# Fitting a minibinder to a BadM/Rrf2 regulator

The surface this binder covers is a patch of helices beside a short stretch of strand and a loop rich in glycine and arginine. It belongs to a BadM/Rrf2 family transcriptional regulator from Hyphomicrobiales.

Target sequence: MRLTVQTDYALRILMALAACHPEHLSVSAMAERFNVSGNHLMKTAQTLIRNGFAVAVRGRGGGIRLARPASDIVVADVVRAVEPDFAIVECFQRAGCCFLPGCRLKSLLAEARSSFLATLAGETLEGLVAGSKVPLPGDSRSAAE

Starting binder, 63 residues: GEKITRENILAEGEPMKDGDNWYLFVLVVDHDGEISLYKIPAPKDISDEEYDRKIDELLEKLN

Here is the predicted structure of the unmutated complex.
Amino acid sequence: MRLTVQTDYALRILMALAACHPEHLSVSAMAERFNVSGNHLMKTAQTLIRNGFAVAVRGRGGGIRLARPASDIVVADVVRAVEPDFAIVECFQRAGCCFLPGCRLKSLLAEARSSFLATLAGETLEGLVAGSKVPLPGDSRSAAE
Amino acid sequence: GEKITRENILAEGEPMKDGDNWYLFVLVVDHDGEISLYKIPAPKDISDEEYDRKIDELLEKLN
């Protein structure tokens, strides 16, 4: 199982925003720092805004900031929002499954996926940032000590 | 009616590179709550006047 590149960028963006909260970060500065295309960054930003993780700061000098405190953002919720197919497996739709009475393989895979999500559900964005040195795009002037 | 204005812009900023070219990327929410991403060719060192003109042109096209 592999998480998408979009999930990686979404988590990196959120960690940077958490380190600067309540200040915003420029979308162009983040794209440059993370070495991602403008298209990729903005599609990730769209997903974060749509799911209530980030809000826009309008204007040429604007960007995005966290929509709510990093302590209220659970890592599993971010992954679930960015990886929609993660919640749906083909064999739960009965396609290709032919075993009666129940399928131990299907239940085993469901347990594994649930265990993966349970680990991520135990961590907040605040916890990730507190345990990490998060390099910010540009300057981190908001750190007043 | 309900016009699309600068109040409908969810995200904007400096030109960003995509492939070999530079663009303004603008997220706009319509009155139905649908979010669309617009990609507008622009030079890296766009002037404030030209930036505002390109934003105004985008918004005019959406109305």

Every structure and outcome here is a computer prediction, untested by experiment. Each mutant carries one mutation and is compared with the parent, the best design so far, which it replaces only if it improves on it.

## The arginine loop and the helical face

What happens with I46E, in a binder loop where the backbone hydrogen-bonds to target R60? The predicted effect is negative. The mutant has no reliable placement on the target, so contacts cannot explain why an acid near this arginine fails to help.

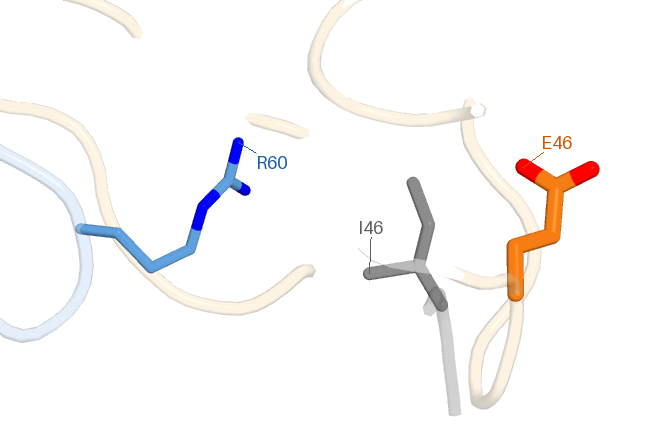
I46E beside target R60, with the old side chain gray, the new one orange and target residues blue. Here and below, any dashes link polar atoms that lie close in one sampled model; the description keeps to bonds found in a majority of the models.

How does L27Q fare, given that this leucine on the binder's third strand rests against target M42 and Q46? It is predicted to bind far worse, and no dependable pose emerges. A polar amide is probably a poor substitute for hydrocarbon against methionine.

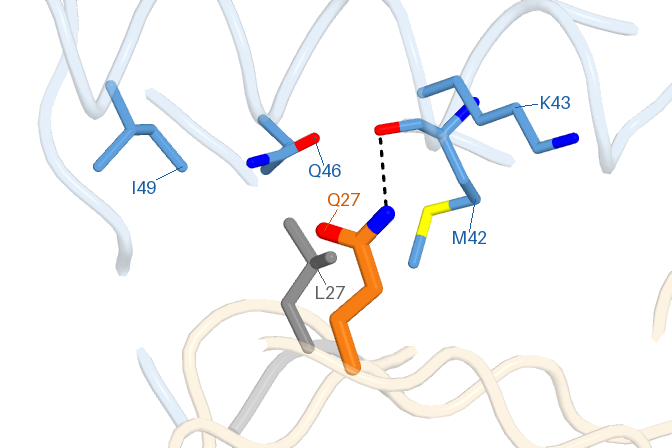
L27Q with target M42, K43, Q46 and I49.

On the fourth strand, binder L37 lies against target M42 and K43, so what does L37D do? Predicted binding is worse. The aspartate forms a salt bridge with K43, but the packing disappears, as does the backbone hydrogen bond from binder I35 to target Q46. The charge pair apparently cannot repay those losses.

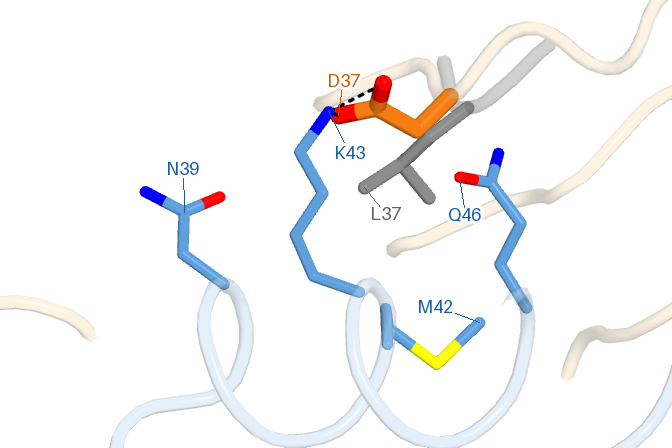
L37D with target N39, M42, K43 and Q46.

Does F25Y matter, adding a hydroxyl to the third-strand ring that covers target G38, N39 and M42? The prediction is essentially unchanged, and the parent keeps phenylalanine. Tyrosine covers the same residues, which suggests that the ring does the work.

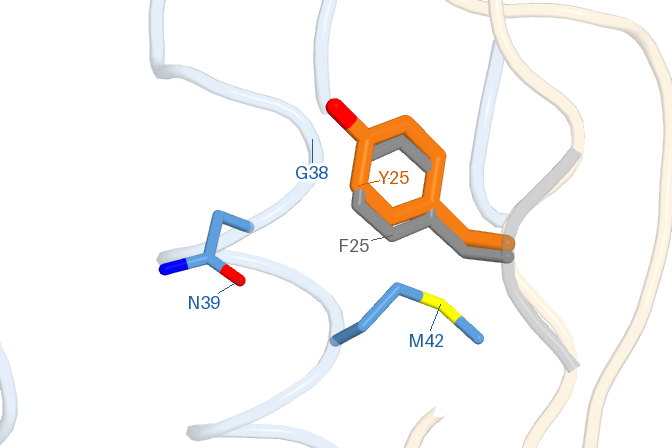
F25Y against target G38, N39 and M42.

What about S47D, at a binder loop position whose backbone hydrogen-bonds to target R60? The predicted effect is neutral, so serine stays. Aspartate keeps the bond, plausibly because a main-chain contact depends little on the side chain.

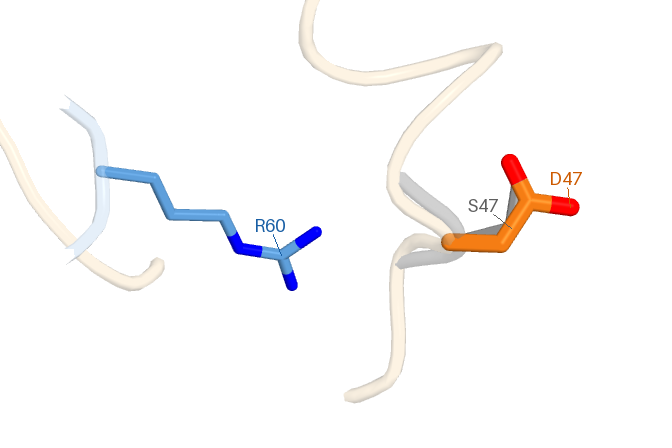
S47D next to target R60.

What if L27F puts an aromatic ring where the binder's leucine meets target M42 and Q46? The predicted effect is strongly negative, with no trustworthy pose. Taken with L27Q, this suggests that the site needs leucine's size and shape as well as its nonpolar character.

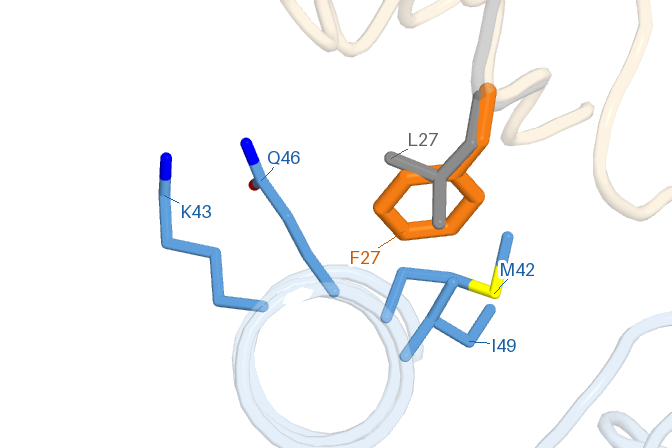
L27F, overlaid on the parent's pose, with target M42, K43, Q46 and I49.

## Around the binder's first two strands

Binder L10, on the first strand, only grazes target I49 and A56, so how does L10D turn out? It is predicted to bind worse and cannot be placed with confidence. Even a light contact may be costly when it brings a charge next to nonpolar side chains.

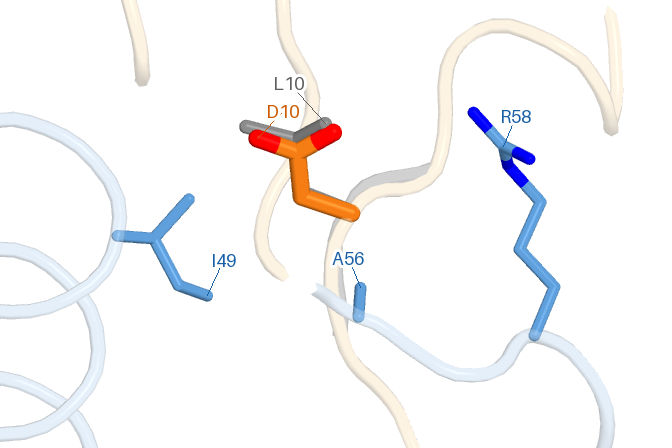
L10D near target I49, A56 and R58.

What follows from E12K, reversing the charge of a first-strand residue that leans on target G59 and hydrogen-bonds to its backbone? Predicted binding is far worse, and the pose becomes uncertain. Lysine may forfeit that bond and be repelled by the flanking target arginines, R58 and R60.

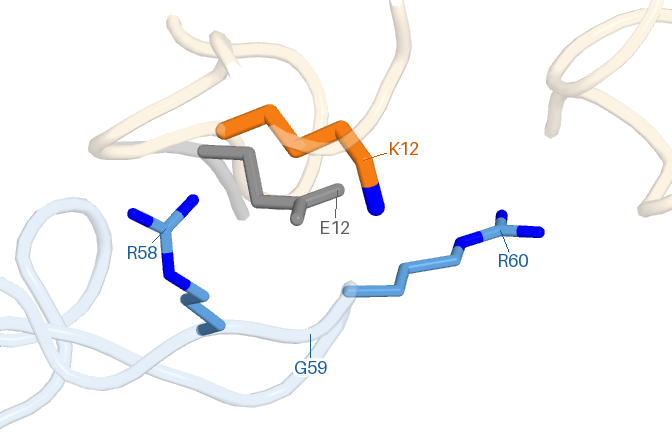
E12K beside target R58, G59 and R60.

How does the second strand take M16Y, where methionine nestles among target V27, S28, G38 and M42? The predicted effect is large and negative. No convincing complex forms, perhaps because a rigid ring cannot follow a contour that flexible methionine can.

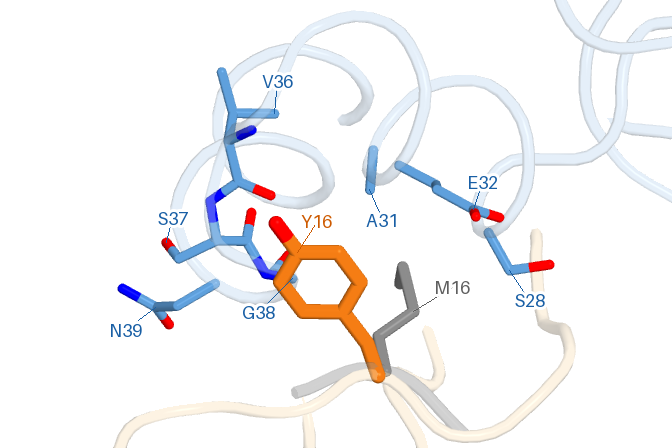
M16Y, overlaid on the parent's pose, with target residues including S28, A31, V36 and G38.

Does I9L make a difference, at a binder loop residue that just brushes target R58? This mutant is predicted to bind better and becomes the parent. Leucine hardly touches R58 either, but binder L10 now presses on target A56, binder E12 pairs backbones with target G61, and the backbone of binder I35 bonds to target R50. Meanwhile E12 loses its hydrogen bond to target G59, and target R60 loses packing from binder E14 and its bond to binder I46. The benefit seems indirect, perhaps a resettling of the strand.

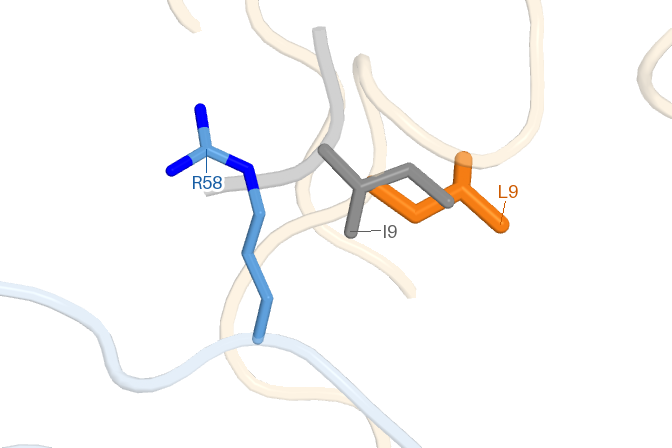
I9L next to target R58.

What comes of E14M, where the binder's loop glutamate forms a salt bridge with target R60? The predicted effect is strongly negative. Methionine only skims target S28 and R60, and the backbone bond between binder E12 and target G61 is lost. The salt bridge probably holds the two loops together.

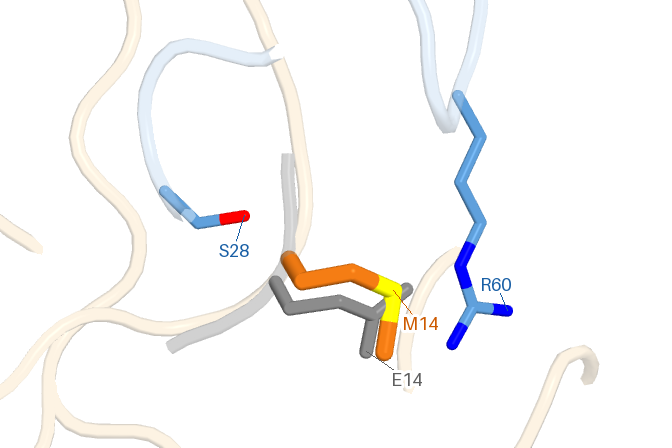
E14M with target S28 and R60.

Next door, binder G13 makes faint contact with target R60 and G61, so what does G13S bring? The predicted effect is positive, and S13 joins L9 in the parent. Serine itself scarcely reaches target V27 and G61. However, the backbone of binder L9 now bonds to target R58 and binder E14 packs against target R60 again, though binder L10 eases off target A56. Replacing flexible glycine may steady the loop.

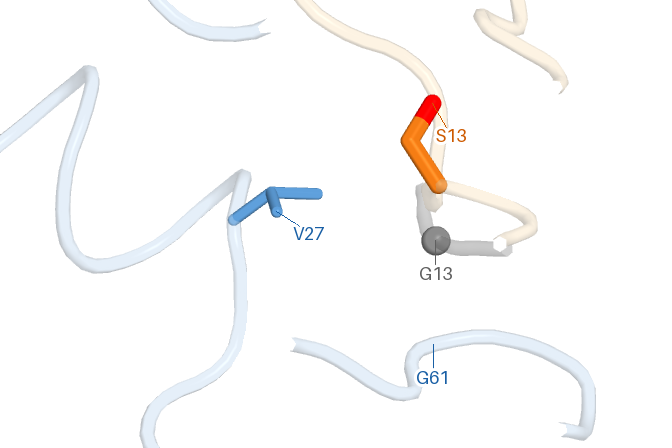
G13S near target V27 and G61.

What is the effect of D18E, lengthening a second-strand acid at the fringe of target S37 and N39? The mutant is predicted to bind far worse. Glutamate lies against S37 and bonds to the backbone of target G38, and binder L10 and I35 gain packing. But binder M16 loses its hold on target V27 and M42, and binder K17 loses its backbone pairing with G38. The longer side chain seems to make its contacts by displacing its own strand.

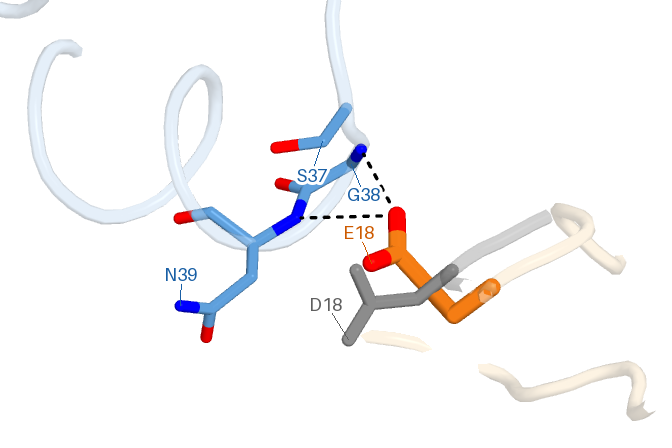
D18E with target S37, G38 and N39.

## Around target M42 and the neighboring strand

How does F25Y behave in the current parent, where the ring still covers target G38, N39 and M42? This time the predicted effect is negative. Tyrosine keeps those contacts and binder I35 gains packing against target Q46, but binder M16 slips off M42 and binder K17 loses its bond to G38. The hydroxyl may be harder to accommodate now that the interface has shifted, so an earlier neutral result need not carry over.

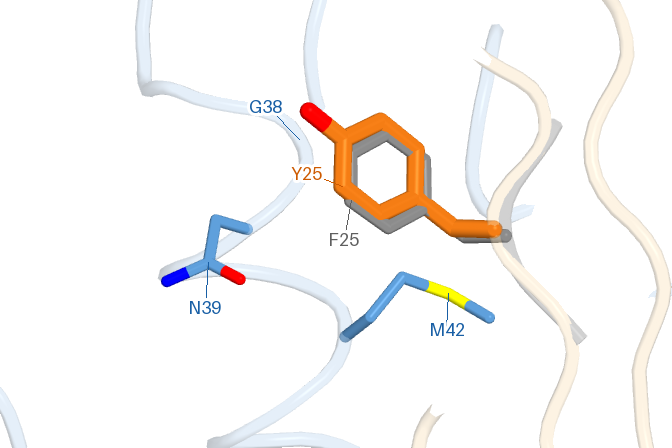
F25Y with target G38, N39 and M42.

What does A11M do on the first strand, where alanine only just reaches target M42 and A56? Predicted binding is better, and M11 is carried forward. Methionine fits against target V27, M42, A56, G62 and G63. Binder L10 regains A56, while binder E12 gives up packing on target R60 and adds a backbone bond with G62. The long nonpolar chain likely fills a hollow that alanine leaves empty.

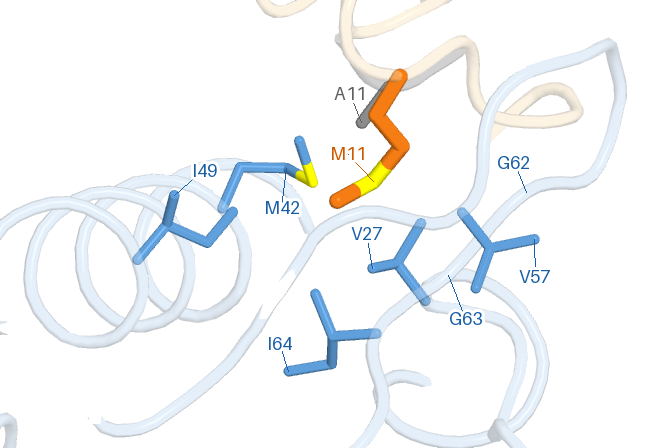
A11M among target residues including V27, M42, G62 and G63.

What happens when F25V swaps the binder's ring over target G38, N39 and M42 for a small branched group? The predicted effect is strongly negative. Valine reaches only M42, binder M16 loses that same residue, and binder K17 no longer pairs with G38, although binder M11 and I35 pick up packing. The ring's breadth probably helps seat the neighboring strand.

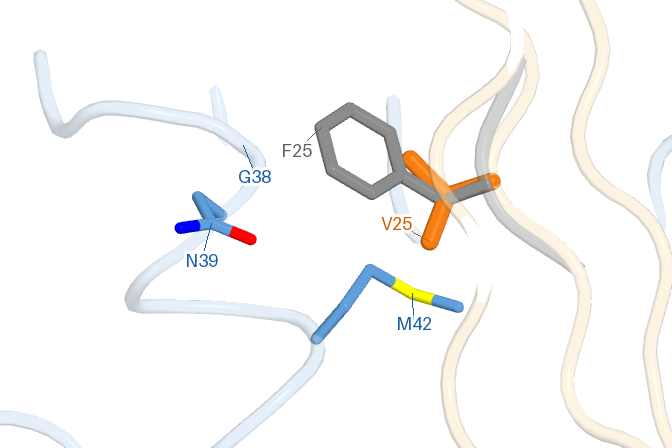
F25V against target G38, N39 and M42.

Does E7Q change anything, in a binder loop whose backbone bonds to target R58? The mutant is predicted to bind about as well as the parent, which keeps E7. The bond persists, suggesting that the charge matters little here.

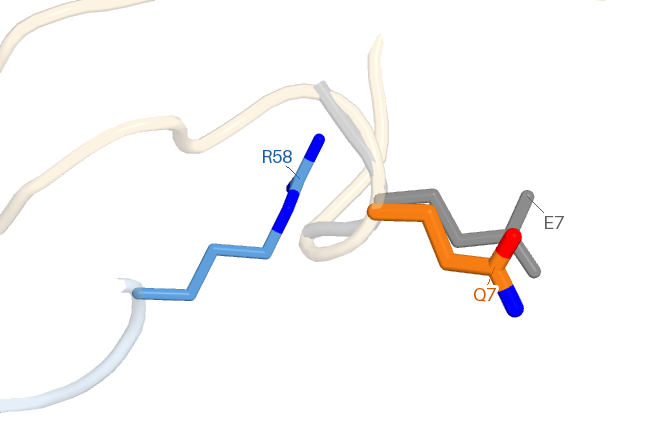
E7Q beside target R58.

How does M11E fare, placing an acid where the binder's methionine contacts target V27, M42, A56, G62 and G63? It is predicted to bind far worse. Of these, glutamate retains M42 and G63, adding a hydrogen bond to the latter's backbone. Binder I35 gains packing, but binder L10, E12 and E14 lose contacts with target A56, G62 and G61, respectively. One hydrogen bond probably cannot pay for burying a charge.

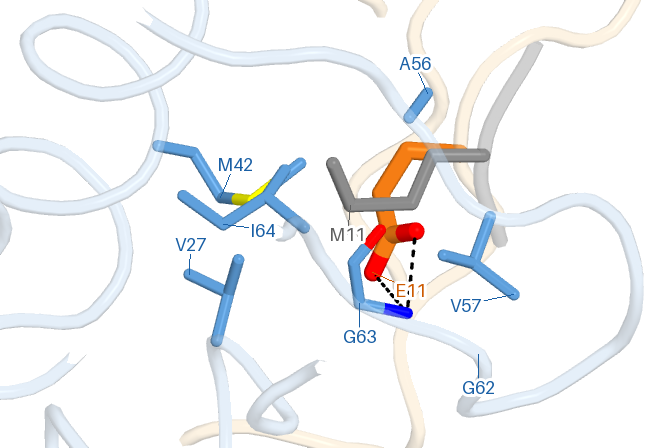
M11E among target residues including V27, M42, A56 and G63.

What results from L10G, removing the binder side chain that rests on target A56? The predicted effect is negative. Glycine has only glancing contact with target A56, V57 and R58, and binder M11 also loses A56, though binder E12 regains packing on target R60. Glycine likely both removes useful surface and loosens the strand.

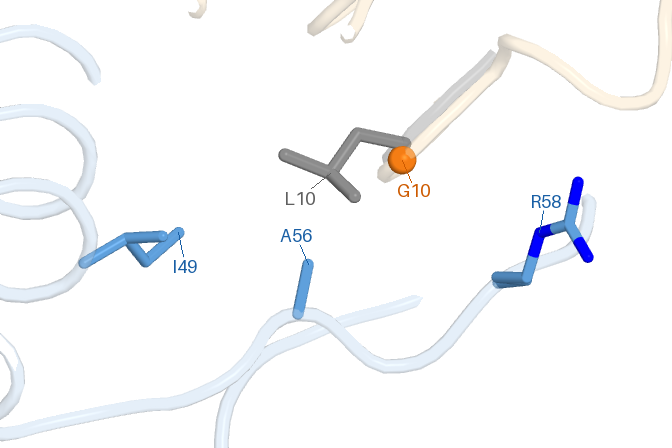
L10G near target I49, A56 and R58.

## The whole interface

The best design combines I9L, G13S and A11M. It is predicted to bind far better than the starting binder, and its interface is modelled with confidence.

Final sequence: GEKITRENLLMESEPMKDGDNWYLFVLVVDHDGEISLYKIPAPKDISDEEYDRKIDELLEKLN

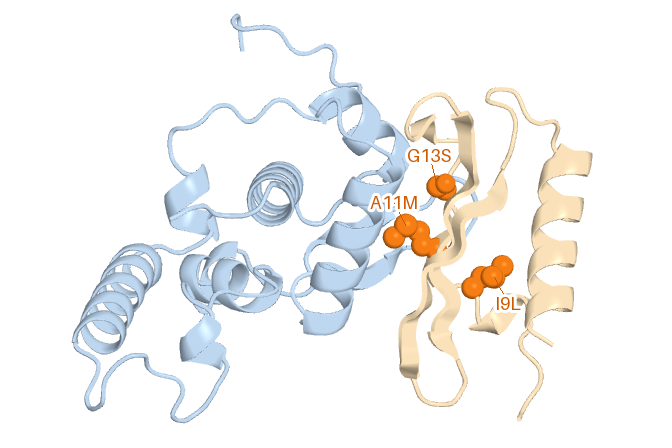
The final complex, with the target pale blue, the binder pale orange and the side chains that differ from the start as orange spheres.

The predictions favor a nonpolar cluster around target M42: flexible methionines at binder positions 11 and 16, phenylalanine at 25, and leucines at 27 and 37. Beside it, binder L10 covers target A56. At target R60 they favor acids, with binder E14 and D48 forming salt bridges and Y51 packing alongside, though of these only E14 is tested by mutation.

Backbone hydrogen bonds frame these contacts, running from binder E7 and L9 to target R58, binder E12 to target G61 and G62, binder K17 to target G38, and binder I35 to target Q46 and R50. Leucine at binder position 9 and serine at 13 seem to help indirectly, by positioning the chain.

In the binder, the predictions argue against acids at 10, 11, 37 and 46, lysine at 12, and losing the acid at 14. They also disfavor new rings at 16 or 27, glutamine at 27, a hydroxyl on the ring at 25, trimming 10 or 25, and lengthening 18. They favor filling unused space with nonpolar surface while keeping the existing cluster and backbone pairing in place.